Student: What is the target, and how does the starting antibody Fv sit on it?
Target, an HPr-rel-A system PqqD family peptide chaperone from a Planctomycetota bacterium: MQSLKKRSDLLVEEIEDEVVIYDPRTHRVHHLNPMASIIWELFDVSVSPQEIVKEIVEALKTDSSTVEKDVQETLKHLQERGLLE
Starting design: VH: EVQLVESGGGLVQPGGSLRLSCAASGFIIGGGWVHWVRQAPGKGLEWIGEISTILRIINVHEKFKDRFTISVDKAKNSAYLQMNSLRAEDTAVYYCTRSAYGPGKPGNMDVWGQGTLVTVSS VL: DIQLTQSPSSLSASVGDRVTITCRASESVIFDDTNFLQWYQQKPGKAPKLLIYAADKLQSGVPSRFSGSGSGTDFTLTISSLQPEDFATYYCQQYNIGSTFGQGTKLEIK

Predicted starting complex, target first:
Amino acid sequence: MQSLKKRSDLLVEEIEDEVVIYDPRTHRVHHLNPMASIIWELFDVSVSPQEIVKEIVEALKTDSSTVEKDVQETLKHLQERGLLE
Amino acid sequence: EVQLVESGGGLVQPGGSLRLSCAASGFIIGGGWVHWVRQAPGKGLEWIGEISTILRIINVHEKFKDRFTISVDKAKNSAYLQMNSLRAEDTAVYYCTRSAYGPGKPGNMDVWGQGTLVTVSS
Amino acid sequence: DIQLTQSPSSLSASVGDRVTITCRASESVIFDDTNFLQWYQQKPGKAPKLLIYAADKLQSGVPSRFSGSGSGTDFTLTISSLQPEDFATYYCQQYNIGSTFGQGTKLEIK
């Protein structure tokens, strides 16, 4: 994973507590599930991928290995959709 | 300047309801946790609850869970505390405060409003 | 709930004194190697002001005469040389399981 940064040219809205992204390069709409929406929005507050795991673990007081797996899968998915640079 | 301002306090009869507002300026309210904390006259601080719009988490202390609810309106850059079934012991100054996201920031409330007084009396 | 007990409940001291205030938690406030414990100062009619976070880290803009120490269940706030503006009530706060505040320590001029 070579890029860990949101693209600045995306149009982003929140609909019913989930993030919806319009990509003007591809004319596609991406609807992020709840976990992906959380991760997406944490980028807005300058939280790195390592910090995202820690933030979620501290907030939920939960197992870090499970959160790490979920975060990595979500980041991979976001990258595959071309939403990260 | 980063600022939180509470409003909506006042005199209310037992059994009544009030909605407190917490308006943020100089930062986006959803960019951190918002907490509500109260202080009865001459007493210590008591945490009521919190909300994170990013993490989609609302925690209200078990003592208040059946009567108080917390919400955020991102468009108005404001948080709210809805208080129902008020009792005399709910008389207090009510503060909103925030804590930022980030590593090593363990719920440290670094911005506080001035407080708004709620008086529950017949 | 994690109960926080501060000692003493009040004390009198003179300008220039070294002051220590303790906070004891009923169970550990450590999560993920971080102490979820803060210290606040409150003056009459004012909102609390954050002094120390994560047990021992000084908040920006807070004078270096304030320091925190301790881990797990036992914590100390130290004021190394008391100034006139330091007469106030001090609270510890935990955020490991929900949040609770200690009952406060009132620091008065002697």
């Amino acid at each position: 994973m070579q890029s860990l940064k949101k693209r600045s040219d995306l149009l982003v809205e929140e609909i019913e507590d989930e993030v919806v992204i319009y990509d003007p390069r591809t004319h596609r709409v991406h609807h992020l599930n709840p976990m992906a929406s959380i991760i997406w929005e944490l980028f807005d507050v300058s939280v790195s991928p390592q910090e995202i795991v820690k933030e979620i673990v501290e907030a939920l007081k939960t197992d870090s290995s499970t959160v790490e797996k979920d975060v990595q899968e979500t980041l991979k998915h976001l990258q595959e959709r071309g939403l990260l640079e | 300047e980063v600022q939180l301002v509470e409003s909506g306090g006042g005199l209310v009869q037992p059994g009544g309801s009030l909605r407190l507002s917490c308006a943020a300026s100089g930062f986006i309210i959803g960019g951190g946790w918002v907490h509500w904390v109260r202080q009865a006259p001459g007493k210590g601080l008591e945490w009521i609850g919190e909300i994170s719009t990013i993490l989609r988490i609302i925690n209200v202390h078990e003592k208040f869970k059946d009567r108080f609810t917390i919400s955020v309106d991102k468009a108005k850059n404001s948080a709210y505390l809805q208080m129902n079934s008020l009792r005399a012991e709910d008389t207090a100054v009510y503060y909103c405060t925030r804590s930022a996201y980030g590593p090593g920031k363990p719920g440290n409330m670094d911005v506080w409003g001035q407080g708004t007084l709620v008086t529950v009396s017949s | 709930d994690i109960q926080l007990t501060q000692s003493p409940s009040s004390l009198s001291a003179s300008v220039g004194d070294r002051v220590t205030i303790t906070c004891r938690a009923s169970e550990s406030v450590i999560f993920d190697d971080t102490n979820f414990l803060q210290w606040y100062q409150q003056k009459p009619g004012k909102a609390p002001k954050l002094l120390i976070y994560a047990a021992d880290k000084l908040q920006s803009g807070v004078p270096s005469r304030f320091s925190g120490s301790g881990s797990g269940t036992d914590f100390t706030l130290t004021i190394s040389s008391l100034q006139p503006e330091d007469f106030a009530t001090y609270y510890c706060q935990q955020y490991n399981i929900g949040s609770t505040f200690g009952q406060g320590t009132k620091l008065e001029i002697k």

Tutor: The structures and binding outcomes here are all computer predictions, not measurements. Numbering runs sequentially along each chain.

The Fv covers a largely helical, acidic surface. Heavy Ile54 rests on target Glu41, Leu42 and Val45, while heavy Arg56 forms salt bridges with target Glu14 and Glu41. Heavy Tyr101 lies against target Val45 and Glu55, and light Phe31 and Phe36 flank target Glu58.

Student: Do heavy Gly31→Ile and Gly104→Ala improve predicted binding, or are they a liability?

Tutor: They're a serious liability. The glycines only graze target Val45 and Lys54, respectively, yet replacing them leaves no reliable pose. The contacts don't explain why, so the starting design remains our template.

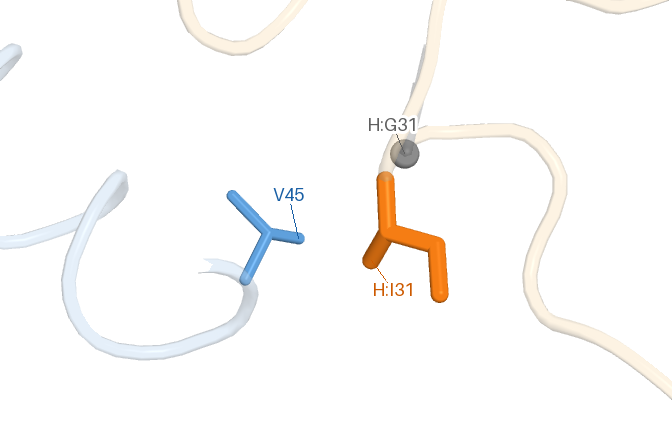
Heavy Gly31→Ile near target Val45, with the old side chain gray, the new one orange and target residues blue. Dashes in these pictures mark polar contacts in a single prediction; only those that persist from model to model count as bonds in the text.

Student: How would you classify the predicted effect of heavy Ile54→Leu with light Phe36→Glu?

Tutor: Strongly detrimental, with no dependable pose. Leucine reshapes the side chain touching target Leu42 and Val45. Glutamate puts a negative charge where a ring lay against target Glu58, which may cause repulsion. Either could be responsible.

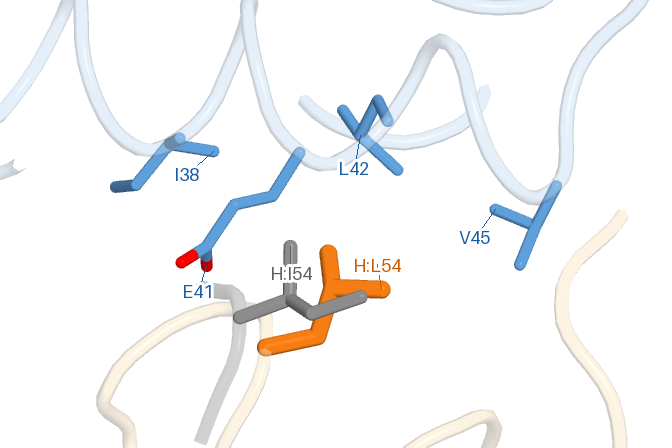
Heavy Ile54→Leu among target Ile38, Glu41, Leu42 and Val45.

Student: What is the expected binding consequence of heavy Tyr101→Asn?

Tutor: Decline. Asparagine gains a hydrogen bond to target Glu55 but no longer reaches Val45, and heavy Ile57 loses target Leu60. The new bond apparently cannot replace the ring's nonpolar coverage.

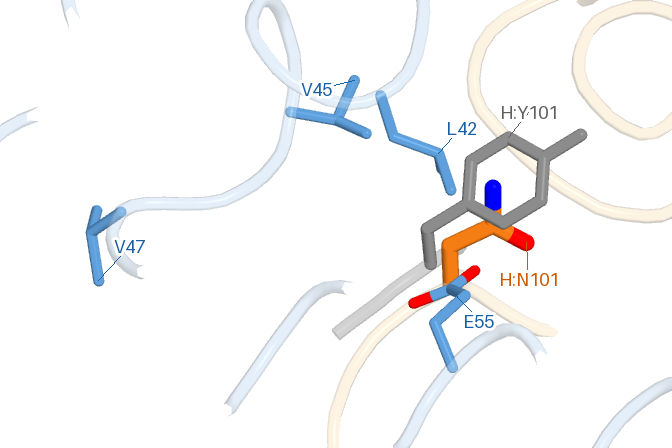
Heavy Tyr101→Asn near target Leu42, Val45 and Glu55.

Student: Would heavy Leu55→Met with light Phe31→Val be worth keeping?

Tutor: No, predicted binding falls sharply, and no convincing pose emerges. Heavy Leu55 only brushes target Ile38, Leu42, Ile56 and Ala59, whereas light Phe31 lies against target Val57, Glu58 and Lys61. Valine may be too small to cover those, though methionine could share the blame.

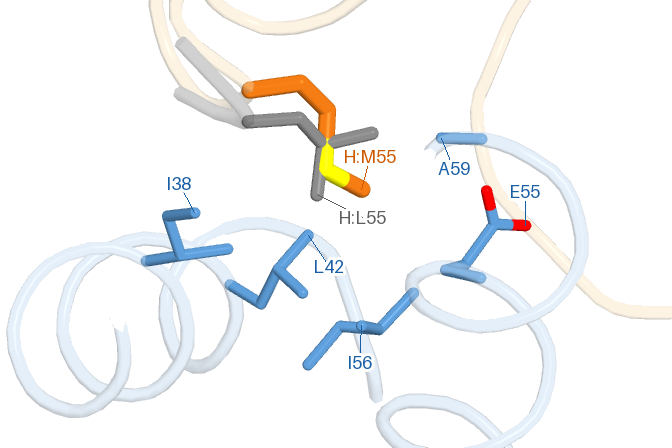
Heavy Leu55→Met near target Ile38, Leu42, Ile56 and Ala59.

Student: Is heavy Gly31→Arg something I'd regret ordering?

Tutor: No, it improves predicted binding. Where glycine hardly reaches target Val45, arginine lies against Val45 and Asp44 and forms a salt bridge with Asp44. Its long stem and positive tip seem suited to this pairing of nonpolar and acidic residues. This design becomes the template.

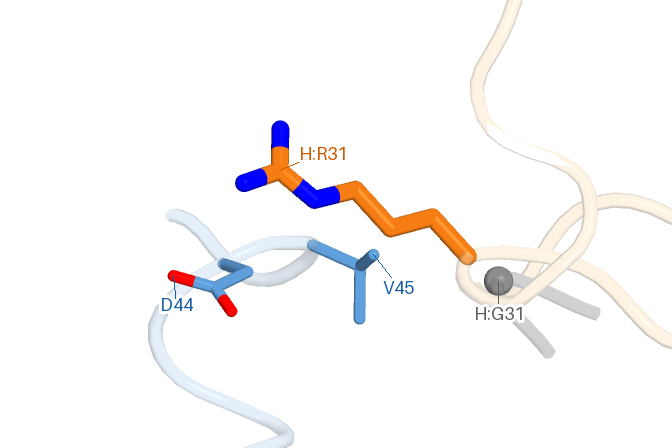
Heavy Gly31→Arg beside target Asp44 and Val45.

Student: Do heavy Leu55→Tyr and light Ile30→Tyr help or hurt?

Tutor: They help predicted binding, and both enter the template. Heavy Tyr55 turns leucine's glancing touches into packing against target Ile38, Glu55, Ile56, Ala59 and Leu60, and hydrogen-bonds to Glu55. Light Asp32 also gains a backbone hydrogen bond with target Lys54.

Light position 30 has no stable contact before or after. That points toward the heavy replacement, but this design doesn't isolate it.

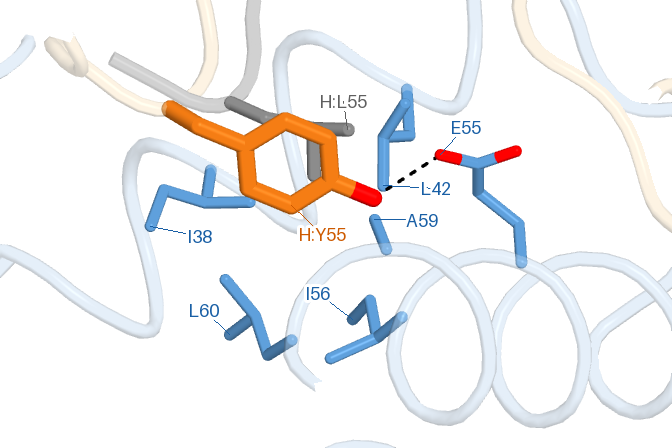
Heavy Leu55→Tyr among target Ile38, Glu55, Ile56, Ala59 and Leu60.

Student: Is heavy Arg31→Thr with Tyr101→Asn enhancing, neutral or detrimental?

Tutor: Highly detrimental, by prediction. Threonine loses arginine's hold on target Asp44 and Val45. Asparagine keeps target Glu55 but gives up Leu42 and Val45. Both shorter side chains withdraw from the same patch, so their costs may add up.

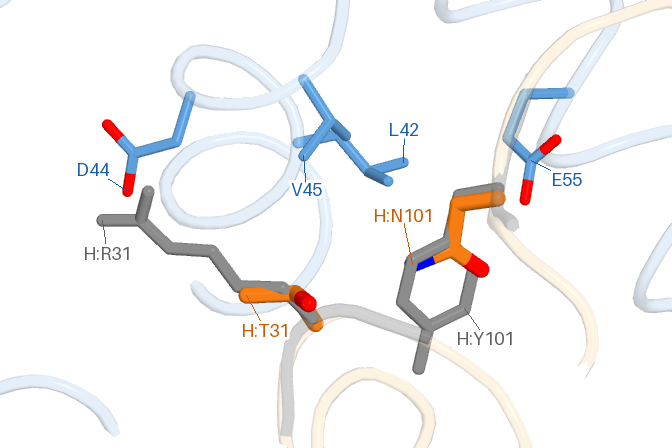
Heavy Tyr101→Asn and Arg31→Thr near target Leu42, Asp44, Val45 and Glu55.

Student: What verdict describes the modelled consequence of heavy Tyr55→Glu?

Tutor: Collapse. No trustworthy pose remains. Glutamate removes the ring from a mostly nonpolar patch and swaps a hydrogen-bond donor for a negative charge near target Glu55. Both effects probably hurt.

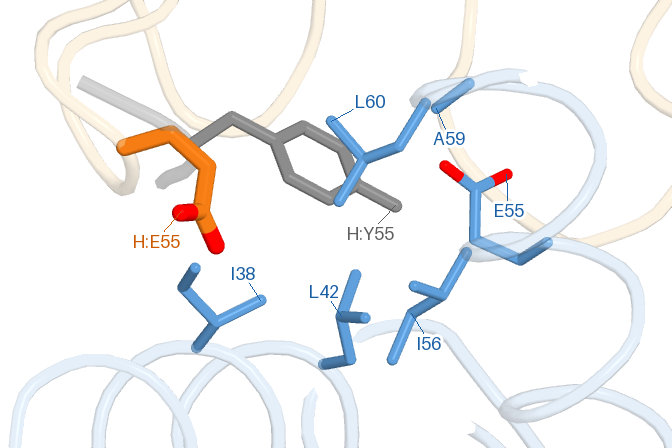
Heavy Tyr55→Glu laid onto the template's pose, near target Ile38, Glu55, Ile56 and Leu60.

Student: If heavy Arg31→Gly and Tyr55→Phe were adopted, would they be worth keeping?

Tutor: No, binding is expected to decline. Glycine gives up the salt bridge to target Asp44. Phenylalanine keeps most of the packing and adds target Leu42, but loses Leu60 and, lacking a hydroxyl, the hydrogen bond to Glu55. With the arginine gone too, we can't say what that hydroxyl alone is worth.

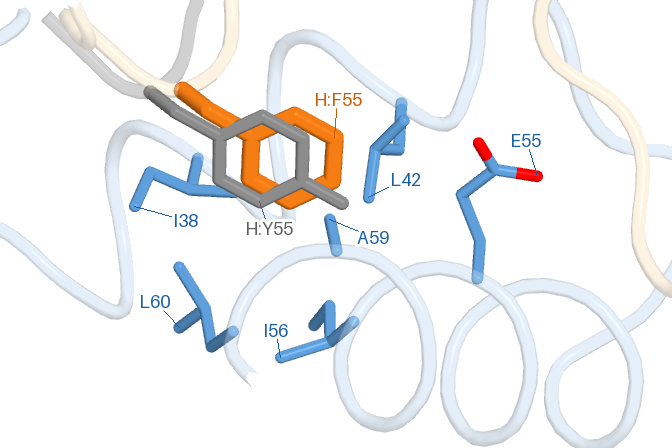
Heavy Tyr55→Phe among target Ile38, Leu42, Glu55, Ile56 and Ala59.

Student: Would I regret ordering heavy Tyr55→Met with Tyr101→Lys?

Tutor: Probably, since predicted binding gets much worse. Methionine retains the nonpolar contacts, and lysine still touches target Val45 but loses Leu42. Neither keeps target Glu55, and lysine forms no salt bridge with it. A positive charge near an acid seems not to be enough by itself.

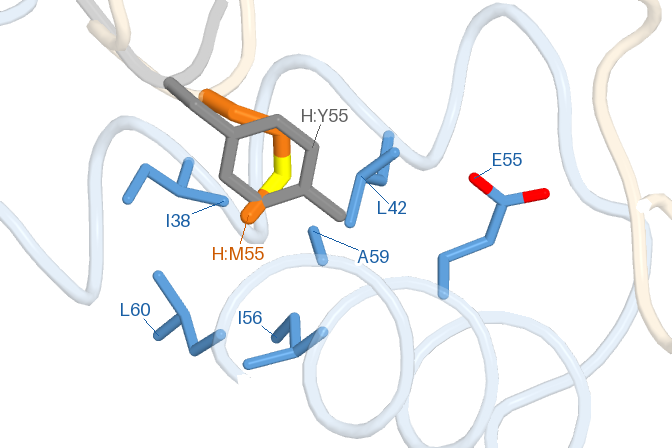
Heavy Tyr55→Met near target Ile38, Glu55, Ile56, Ala59 and Leu60.

Student: Are light Asp32→Gln and Tyr95→Glu an improvement or a liability?

Tutor: A major predicted liability. Glutamine removes a negative charge near target Glu58, but also loses the salt bridge and backbone hydrogen bond with target Lys54, keeping only Val57. Light Asp33 takes over the salt bridge, and light Glu95 gains a backbone hydrogen bond with target Lys61, which tyrosine scarcely reached.

Meanwhile heavy Tyr101 loses target Val45 and heavy Pro103 loses Lys54. The cost may lie in this wider rearrangement.

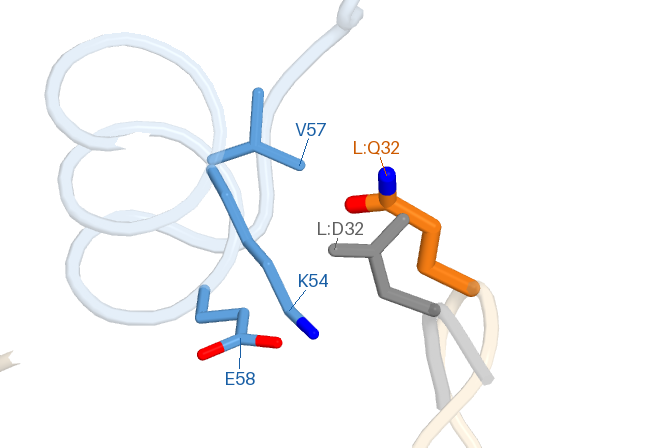
Light Asp32→Gln near target Lys54, Val57 and Glu58.

Student: How do heavy Arg56→Ile and light Thr34→Arg classify for predicted affinity?

Tutor: Severely detrimental, and the pose moves. Isoleucine still touches target Asp17, but loses the hydrogen bond to its backbone and the salt bridges to Glu14 and Glu41. Light Arg34 trades threonine's hydrogen bond with target Glu58 for a salt bridge, which apparently cannot make up for leaving that acidic cluster.

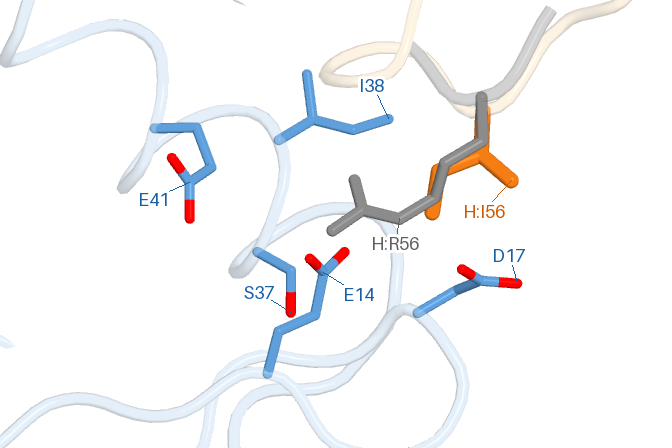
Heavy Arg56→Ile near target Glu14, Asp17 and Glu41.

Student: What is the predicted binding consequence of heavy Gly102→Glu with light Asn96→Ser?

Tutor: Negligible. Heavy position 102 hydrogen-bonds to target Glu55 through its backbone, which glutamate preserves. Light position 96 only skims target Lys61 either way. Small gains and losses elsewhere seem to balance, and the template stays.

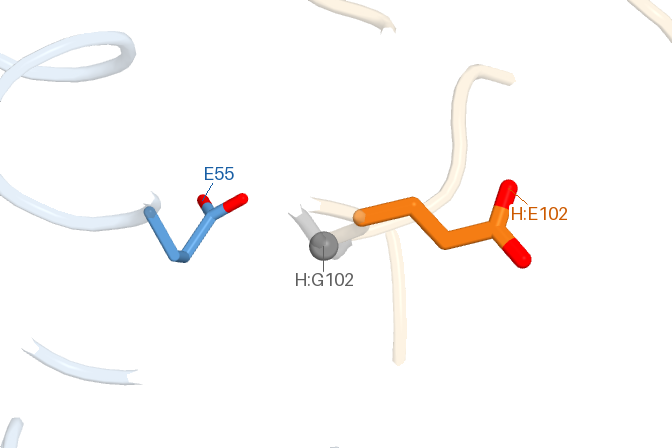
Heavy Gly102→Glu beside target Glu55.

Student: Would heavy Gly102→Pro be worth adopting?

Tutor: No, modelled binding drops steeply. Proline has no backbone NH to donate, and the bond to target Glu55 disappears. Heavy Gly104 also loses its backbone bond with target Glu58. Since glutamate is tolerated here, the backbone probably matters more than side-chain size.

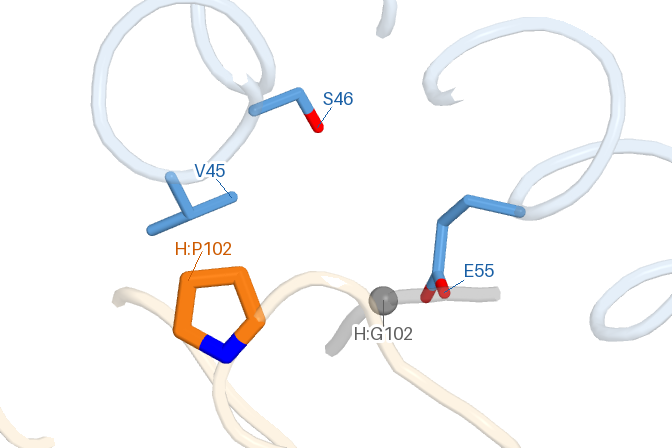
Heavy Gly102→Pro near target Val45, Ser46 and Glu55.

Student: Are heavy Gly32→Ala and Met109→Phe replacements I'd regret ordering?

Tutor: No, predicted binding improves, and both join the template. Neither position has a lasting target contact before or after, and light Thr34 loses its hydrogen bond to target Glu58, so the contacts don't explain the gain. The replacements might steady the loops from within, but that is conjecture.

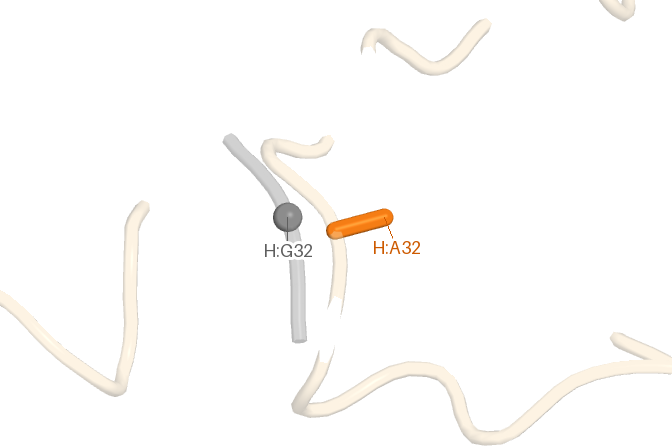
Heavy Gly32→Ala, with no target residue close enough to be drawn.

Student: Which design is best overall?

Tutor: This latest one, carrying heavy Arg31, Ala32, Tyr55 and Phe109 with light Tyr30. Its interface is confidently modelled, and its predicted binding is far better than the start's.
Final design: VH: EVQLVESGGGLVQPGGSLRLSCAASGFIIGRAWVHWVRQAPGKGLEWIGEISTIYRIINVHEKFKDRFTISVDKAKNSAYLQMNSLRAEDTAVYYCTRSAYGPGKPGNFDVWGQGTLVTVSS VL: DIQLTQSPSSLSASVGDRVTITCRASESVYFDDTNFLQWYQQKPGKAPKLLIYAADKLQSGVPSRFSGSGSGTDFTLTISSLQPEDFATYYCQQYNIGSTFGQGTKLEIK

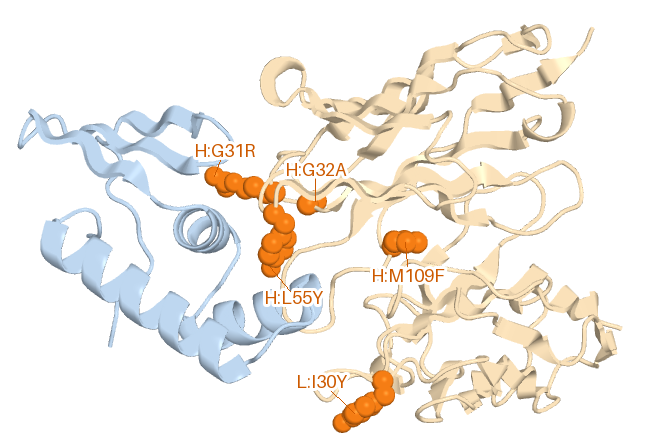
The final complex, with the target pale blue, the binder pale orange and side chains that differ from the start as orange spheres.

Student: What does this target want from a binder?

Tutor: The predictions favor arginines reaching its acids: heavy Arg31 at target Asp44, and heavy Arg56 at target Glu14 and Glu41. They favor tyrosines where nonpolar patches border target Glu55: heavy Tyr55 over target Ile38, Ile56, Ala59 and Leu60, and heavy Tyr101 over target Leu42 and Val45. Heavy position 102 needs a backbone that can donate a hydrogen bond.

Keeping heavy Ile54, light Phe31 and Phe36 for packing, and light Asp32 for target Lys54, also looks prudent, although these, like heavy Arg56, are only changed alongside other residues. The clearest things to avoid are glutamate at heavy 55, a small polar side chain such as asparagine at heavy 101, and proline at heavy 102.